Designing a minibinder against a phage head closure protein

The target is a phage head closure protein from Sphingomonas, or possibly one domain of it: MPLRPGDLRQRVTIQEVSETLNAGGGKTKAWNDVATVWAQVTPSSGGEAFAQGVARNTQFYKVLIRYRAGVTPRNRMVWNGQPLNIRTCSDPDGTREALQMMAESGSPEPA

The starting design is a minibinder of 63 residues: HYNPKKLLEKLKRYYEDRLRYLENGLDPRKDYPKEMSDEDIEEDRQFFIERAKERIKEIEALQ

A model of the two together, with the target as the first chain:
């Protein structure tokens, strides 16, 4: 599935987590920006699966960017001020042209 | 029967045509959103030019 010029029309910011210990011995997460990139963000029809009484405002998105190494489900994205938790990453054709992610809004941050 | 050489030639031609389009046939103001800066358009274009060149090299190594 090769990307065509102009397919990537949305801005997303890729973030990475850092954790610090607080005074009580617990952990505090901080999200640091890695890069802001052009993306295609498409709602997924998977939102109906959460009608079972789980997160009611959860929406899945397919997010497509130009290929880059180092992005994993431990990262997240921010799109229009909304955190998107990355659930999968793949290079759909294996040609290092695109990185395809399935991401979820409105759910707890990845552990 | 299948001819692997013909398949590789078709794949190579696809990327050669894509490279020519990216280098010569692309109209940035028609093919990209108005909100996208000239710098971002050029970055996107150069990314795909370089990937097409690399794909052609990879295919040639298999021929």

The site includes the target's N-terminal stretch around Leu3 and Pro5, the strand residues Trp38 and Arg66, and a loop carrying Thr95, Arg96 and Glu97. The binder meets it with two helices and the loop between them. All structures and binding effects here come from computation, with nothing measured. Each candidate is built on the best design so far and compared with it.

We begin with Y32A/D44L. Binder Tyr32, in the loop, rests on target Pro5 and Gly6, while Asp44, in the second helix, forms a salt bridge with target Arg66. Predicted binding is improved, and both edits are carried forward. Ala32 only grazes the target, but Leu44 packs against Pro5, Leu8 and Arg66, and binder Arg18 gains a salt bridge to Glu97 as Tyr15 loses its hydrogen bond there. Covering this nonpolar patch may be worth more than the old charge pair, though either edit could be responsible.

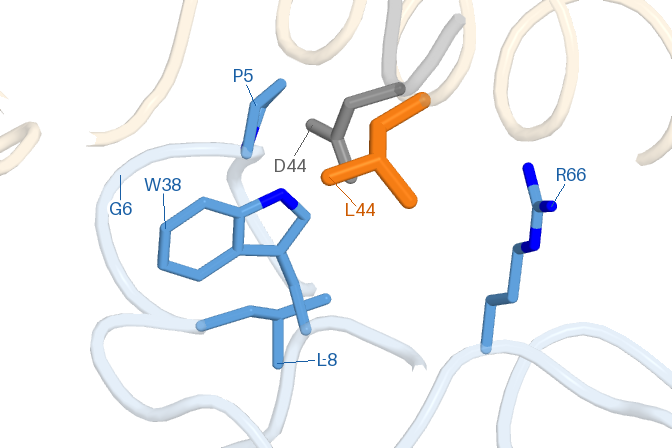
D44L, with the old side chain in gray, the new one in orange, and target Pro5, Leu8, Trp38 and Arg66 in blue. These views use one predicted model apiece and draw its polar contacts as dashes; the text goes by what most predictions agree on, which may be fewer bonds.

Next comes E35Y/E43H. In the binder's loop, Glu35 brushes target Trp38, and in its second helix, Glu43 pairs with target Arg66. The candidate is predicted to bind much worse, with no reliable pose. Histidine is mostly neutral, so it may leave Arg66 short of an acidic partner now that Asp44 is gone.

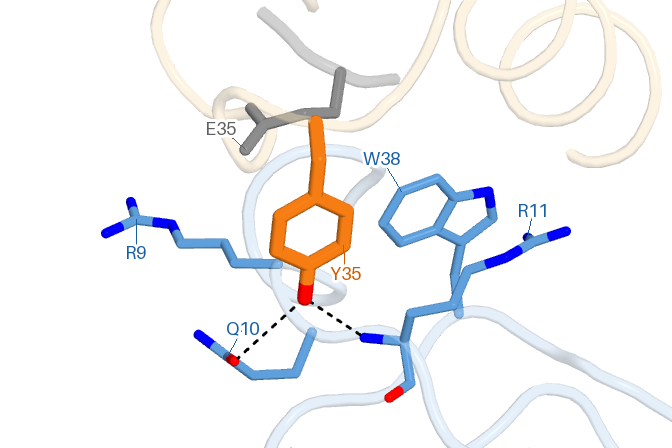
E35Y near target Arg9, Gln10, Arg11 and Trp38.

In K30A/F47L, the binder gives up loop residue Lys30, which lightly touches target Arg4 and Gly6, and Phe47, which lies against Arg66 and Tyr67. This is computed to be strongly unfavorable, and the binder's placement becomes uncertain. A flat ring suits arginine and tyrosine neighbors, and leucine may be a poor substitute.

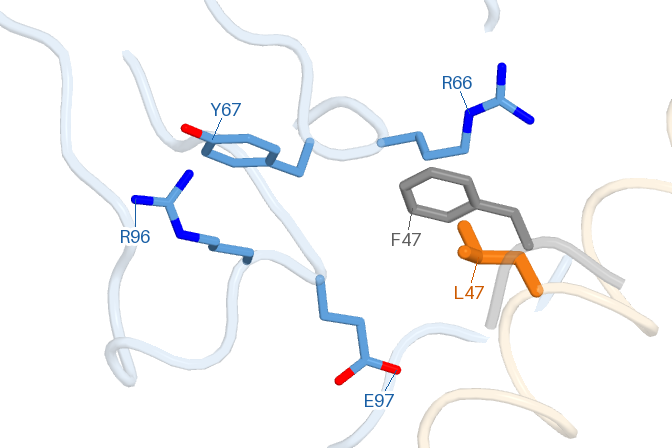
F47L beside target Arg66, Tyr67, Arg96 and Glu97.

Y21A/R51V changes both binder helices. Tyr21 packs against target Arg4, while Arg51 lies along Arg96 and hydrogen-bonds to its backbone. Predicted binding is sharply reduced, and no dependable complex emerges. Alanine offers little packing surface and valine's side chain cannot hydrogen-bond, so both helices may lose their footing.

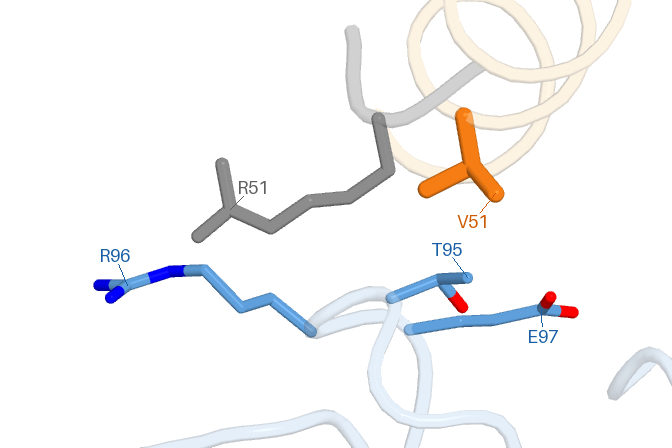
R51V with target Thr95, Arg96 and Glu97.

Now consider P33A/R55F. Binder Pro33 sits against target Arg9 and Trp38, and Arg55, late in the second helix, just reaches Thr95. The pair is predicted to bind far worse, without a trustworthy pose. Proline both stiffens a loop and packs well on tryptophan, and alanine may give up both benefits.

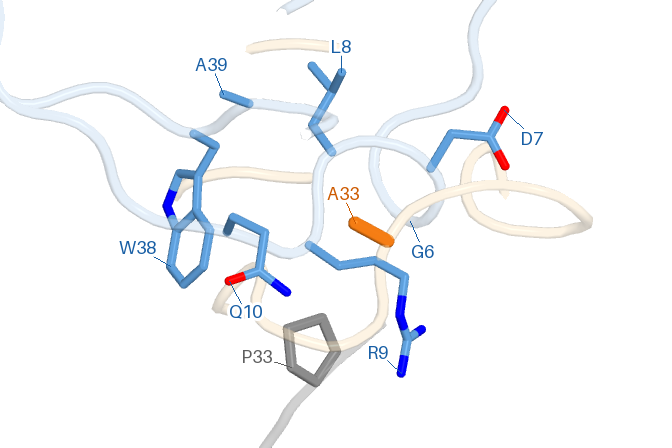
P33A, overlaid on the earlier pose, near target Arg9 and Trp38.

Y14E/K30S edits two binder residues at the margins: Tyr14 in the first helix skims target Pro2, and Lys30 skims Arg4 and Gly6. Predicted binding is reduced. Neither new residue keeps a stable contact, and binder Leu26 and Met36 lose their packing on Arg4 and Pro5. Even peripheral residues may help position their neighbors.

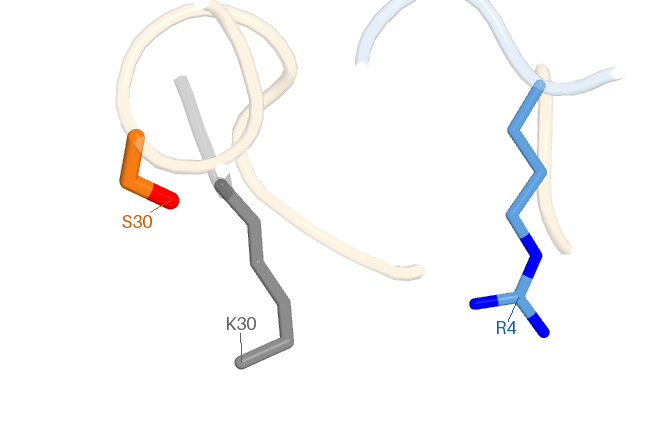
K30S beside target Arg4.

Y15W/R18Y stays within the binder's first helix. Tyr15 has only a glancing contact with target Thr95, whereas Arg18 packs on Pro2, hydrogen-bonds to the Leu3 backbone and pairs with Glu97. The edits are computed to be very unfavorable, leaving the pose unresolved. Tyrosine lacks arginine's charge and its several donors, so it probably cannot link those two target segments.

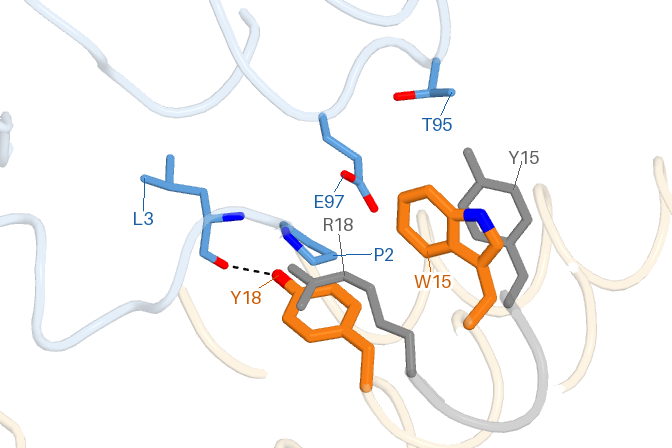
Y15W and R18Y with target Pro2, Leu3, Thr95 and Glu97.

L44F/L48 neighbors are the subject of the next candidate, L44F/F48L, which exchanges two side chains on the second helix. Binder Leu44 contacts target Pro5, Leu8 and Arg66, and Phe48 contacts Leu3, Pro5, Arg66 and Glu97. Predicted binding is greatly reduced, and the binder finds no convincing placement. Since the composition is the same, shape appears to matter here as well as hydrophobicity.

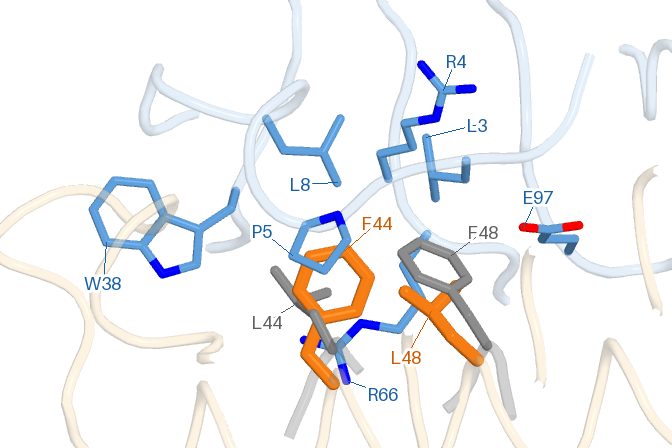
L44F and F48L among target Leu3, Pro5, Leu8, Arg66 and Glu97.

With F47W/R55N, we return to binder Phe47, against target Arg66 and Tyr67, and Arg55, at the edge of Thr95. This candidate is predicted to bind much worse. Yet Trp47 keeps the old contacts and adds Glu97, and Asn55 packs on Thr95. Binder Met36 does leave Pro5, but the contacts do not explain so large a drop.

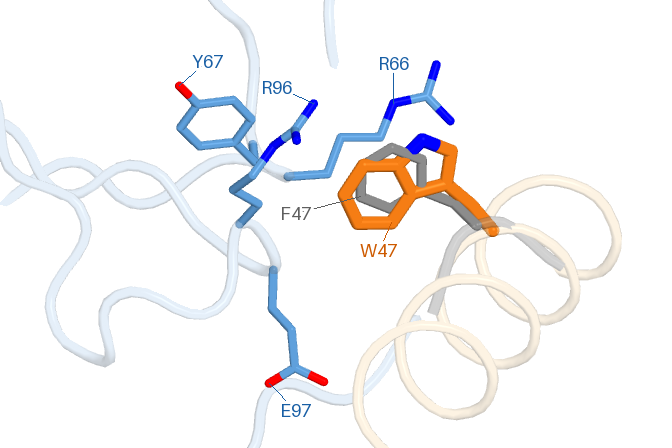
F47W beside target Arg66, Tyr67, Arg96 and Glu97.

K30Y/D31E alters adjacent residues of the binder's loop. Lys30 grazes target Arg4 and Gly6, while Asp31 forms a salt bridge with Arg4 and a backbone hydrogen bond to Arg9. Predicted binding is heavily reduced, with no well-defined pose. Glutamate keeps the charge, so its extra length or the neighboring ring may be what disturbs the loop.

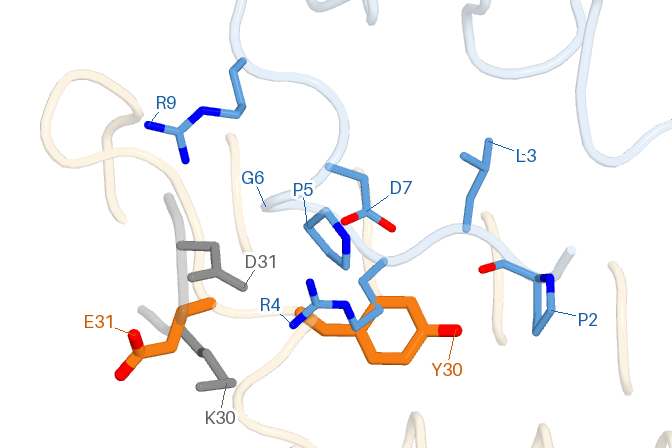
K30Y and D31E, overlaid on the earlier pose, near target Arg4, Gly6, Asp7 and Arg9.

For E35G/F47Y, the binder residues in question are Glu35, just touching target Trp38, and Phe47, packed on Arg66 and Tyr67. The combination is computed to be highly unfavorable, and its pose is unreliable. Glycine may loosen the loop, or the added hydroxyl may fit poorly; the pair does not tell us which.

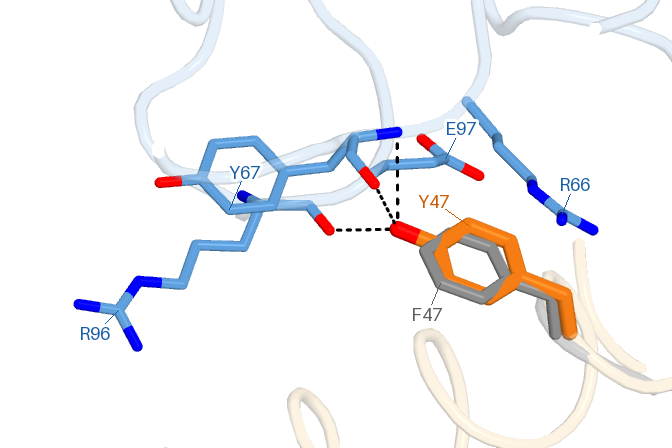
F47Y with target Arg66, Tyr67, Arg96 and Glu97.

Y15R/D31N replaces binder Tyr15, which skims target Thr95, and Asp31, which pairs with Arg4 and bonds through its backbone to Arg9. Predicted binding is greatly improved, and this becomes the best design so far. Arg15 packs on Thr95, and Asn31 keeps the backbone bond while hydrogen-bonding to target Asp7. Binder Pro28 also settles on Pro5, and Tyr21 hydrogen-bonds to Arg4, although some packing on Arg4 is lost. A neutral amide probably suits Asp7 better than another acid does, and arginine may suit the neighborhood of Glu97, but the credit cannot be divided.

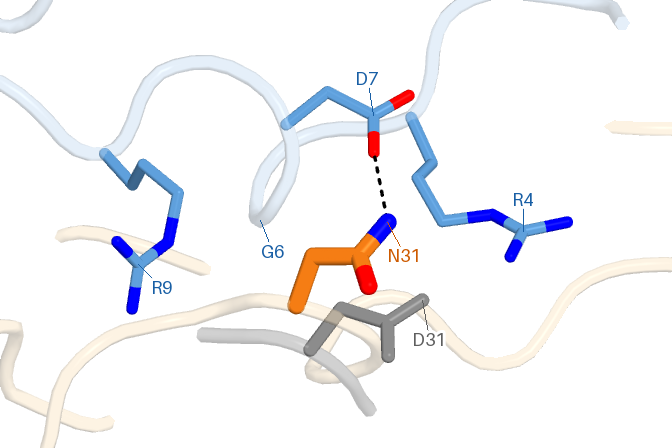
D31N among target Arg4, Gly6, Asp7 and Arg9.

L26Q/F48Q puts glutamine at two binder positions. Leu26, in the loop, brushes target Arg4 and Pro5, and Phe48 packs on Leu3, Pro5 and Glu97. The result is predicted to bind far worse, and no credible pose remains. A polar amide is likely a poor cover for the target's leucine and proline.

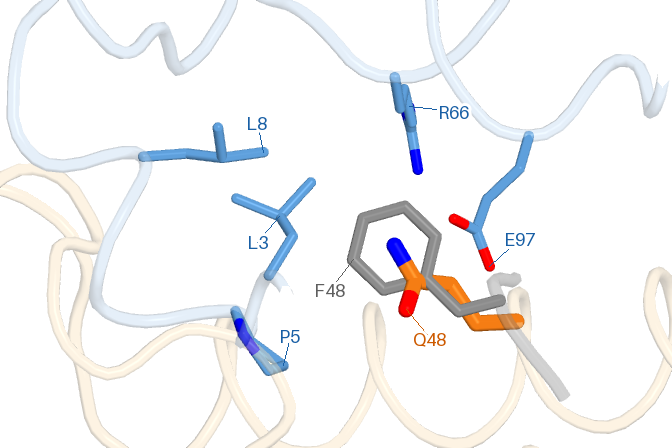
F48Q, overlaid on the earlier pose, with target Leu3, Pro5, Leu8, Arg66 and Glu97.

Take R15H/R51L next. Binder Arg15 rests on target Thr95, and Arg51 packs on Arg96 and Glu97 while hydrogen-bonding to the Arg96 backbone. Predicted binding is steeply reduced. His15 still meets Thr95, but Leu51 keeps only the Glu97 contact, and the recently gained Tyr21 hydrogen bond and Pro28 packing disappear. Losing a backbone bond and positive charge near Glu97 may both contribute.

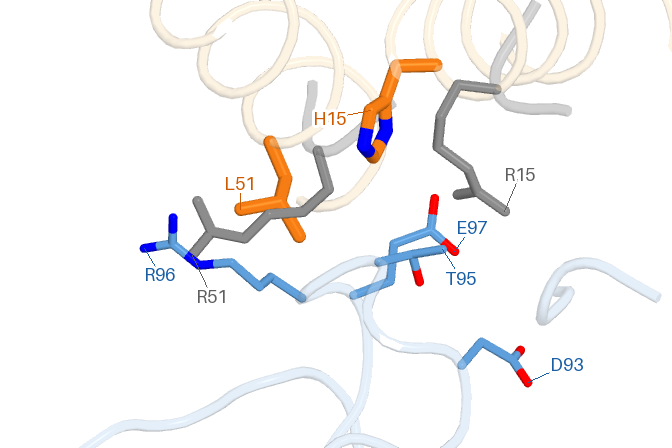
R15H and R51L with target Asp93, Thr95, Arg96 and Glu97.

D27N/R51Y pairs an edit at binder Asp27, which lightly contacts target Arg4, with another at Arg51, bonded to the Arg96 backbone and packed on Arg96 and Glu97. It is computed to be strongly unfavorable. Tyr51 preserves those interactions and adds Thr95, while Asn27 still grazes Arg4, so the contacts offer no clear explanation. Removing an acid near Arg4 is one possible cost.

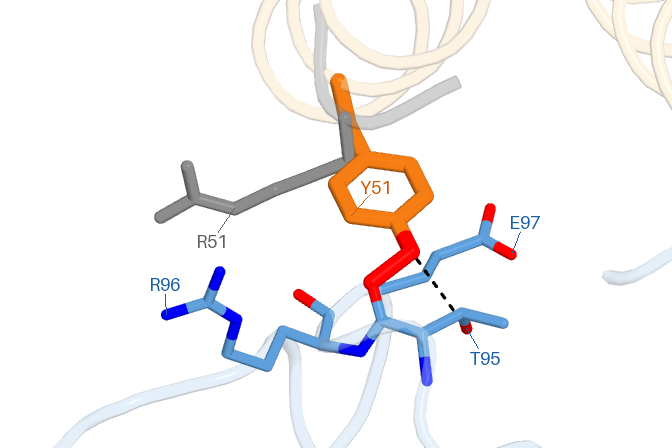
R51Y beside target Thr95, Arg96 and Glu97.

In Y21F/R51N, binder Tyr21 starts out packed on target Pro2 and hydrogen-bonded to Arg4, and Arg51 has the same hold on Arg96 and Glu97. This candidate is predicted to bind better, and both edits are kept. Phe21 packs on Pro2 and Arg4, Asn51 hydrogen-bonds to the Thr95 backbone and touches Glu97, and binder Tyr14 gains a hydrogen bond to Asp93. Unlike valine, leucine or tyrosine, asparagine is both compact and able to hydrogen-bond, which may suit this loop. Its effect cannot be separated from that of Phe21, however.

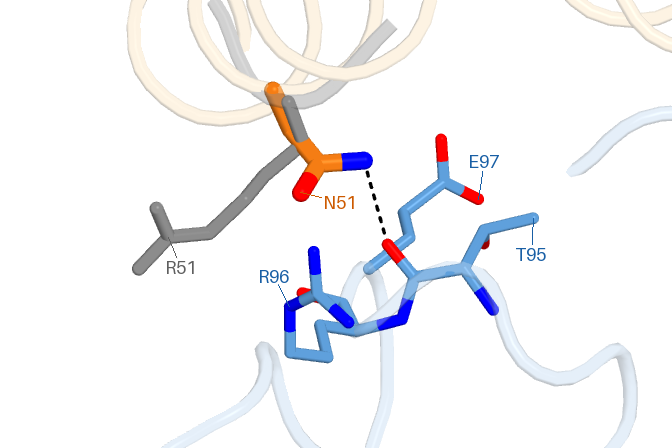
R51N with target Thr95, Arg96 and Glu97.

R18A/E58I involves two charged binder residues. Arg18 bonds to the target's Leu3 backbone and pairs with Glu97, while Glu58, near the end of the second helix, pairs with Arg96. Predicted binding is drastically reduced, and the complex cannot be placed with confidence. Neither replacement can form a salt bridge, which plausibly weakens the hold on this charged loop.

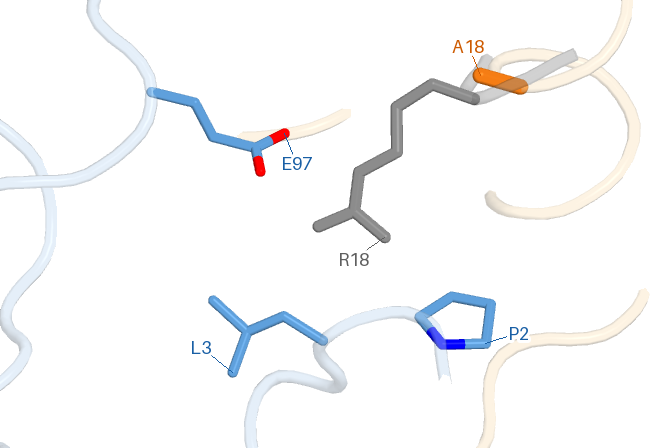
R18A, overlaid on the earlier pose, with target Pro2, Leu3 and Glu97.

R18F/K30R again edits binder Arg18, the link between target Leu3 and Glu97, along with Lys30, which lies against the similarly charged Arg4. The variant is predicted to bind much worse. Arg30 still packs on Arg4, and Phe18 packs on Pro2 and Glu97 but makes no polar bonds. Binder Tyr14 also loses its hydrogen bond to Asp93, and Arg15 a salt bridge with Glu97. Packing seems unable to replace the arginine's polar network, in keeping with the tyrosine and alanine candidates.

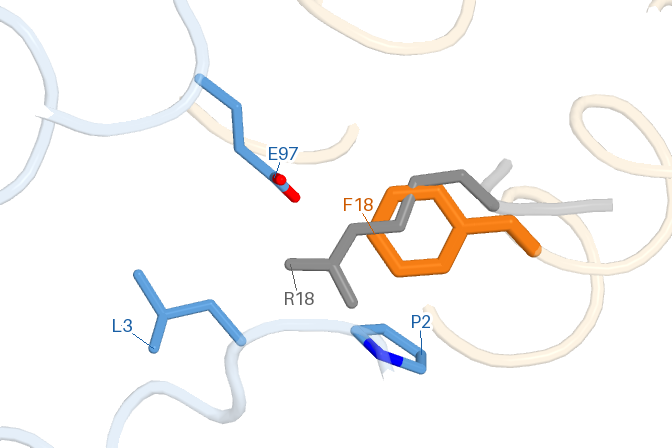
R18F beside target Pro2, Leu3 and Glu97.

L26A/F48L shrinks binder Leu26, which rests on target Arg4, and Phe48, which contacts Leu3, Pro5, Arg66 and Glu97. The change is computed to be very unfavorable. Ala26 makes no lasting contact, Leu48 no longer reaches Arg66, and binder Tyr14 and Arg15 let go of Asp93, Thr95 and Glu97. Smaller side chains probably underfill the interface and let the first helix shift.

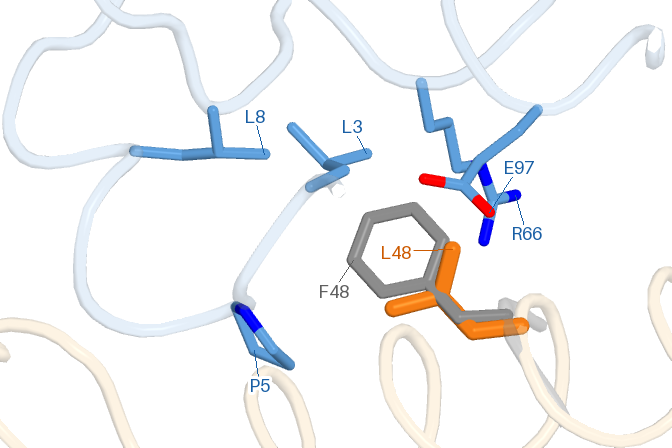
F48L among target Leu3, Pro5, Leu8, Arg66 and Glu97.

The best design overall carries Y15R/Y21F/D31N/Y32A/D44L/R51N. It is predicted to bind far better than the starting design, and its interface is modelled with confidence.

Its sequence is: HYNPKKLLEKLKRYREDRLRFLENGLDPRKNAPKEMSDEDIEELRQFFIENAKERIKEIEALQ

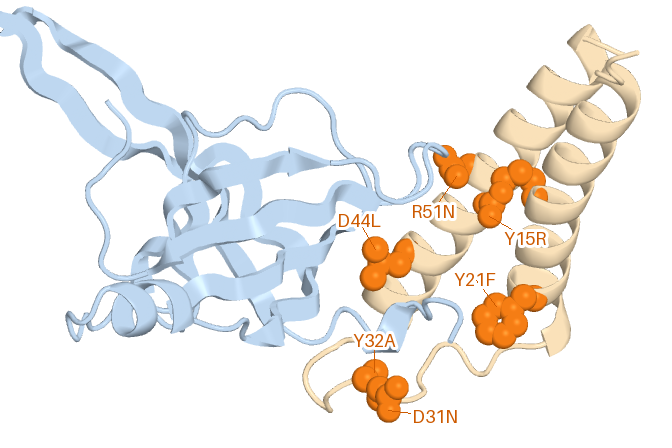
The whole final complex, with the target in pale blue, the binder in pale orange, and side chains that differ from the start as orange spheres.

What does this target want from a binder? Every edit came with a partner, so the preference at any one position is an inference. At the center, the predictions favor closely fitted nonpolar side chains: binder Leu44 and Phe48 over the patch formed by target Leu3, Pro5, Leu8 and Arg66, and Phe47 against Arg66 and Tyr67. Binder Phe21 and Leu26 extend that packing to Arg4, and Pro33 rests on Arg9 and Trp38.

Around this center, they favor specific polar partners. Binder Arg18 joins the target's Leu3 backbone to Glu97, supported by Arg15, while Glu43 and Glu58 pair with Arg66 and Arg96. Small neutral amides suit binder positions 31 and 51, facing Asp7 and the Thr95 backbone.

The predictions argue against resizing the central side chains or making them polar, removing the charge at binder position 18, and putting the nonpolar or aromatic residues tried here at position 51. They also counsel care with lightly touching residues such as binder Lys30, and against judging a design by added contacts alone.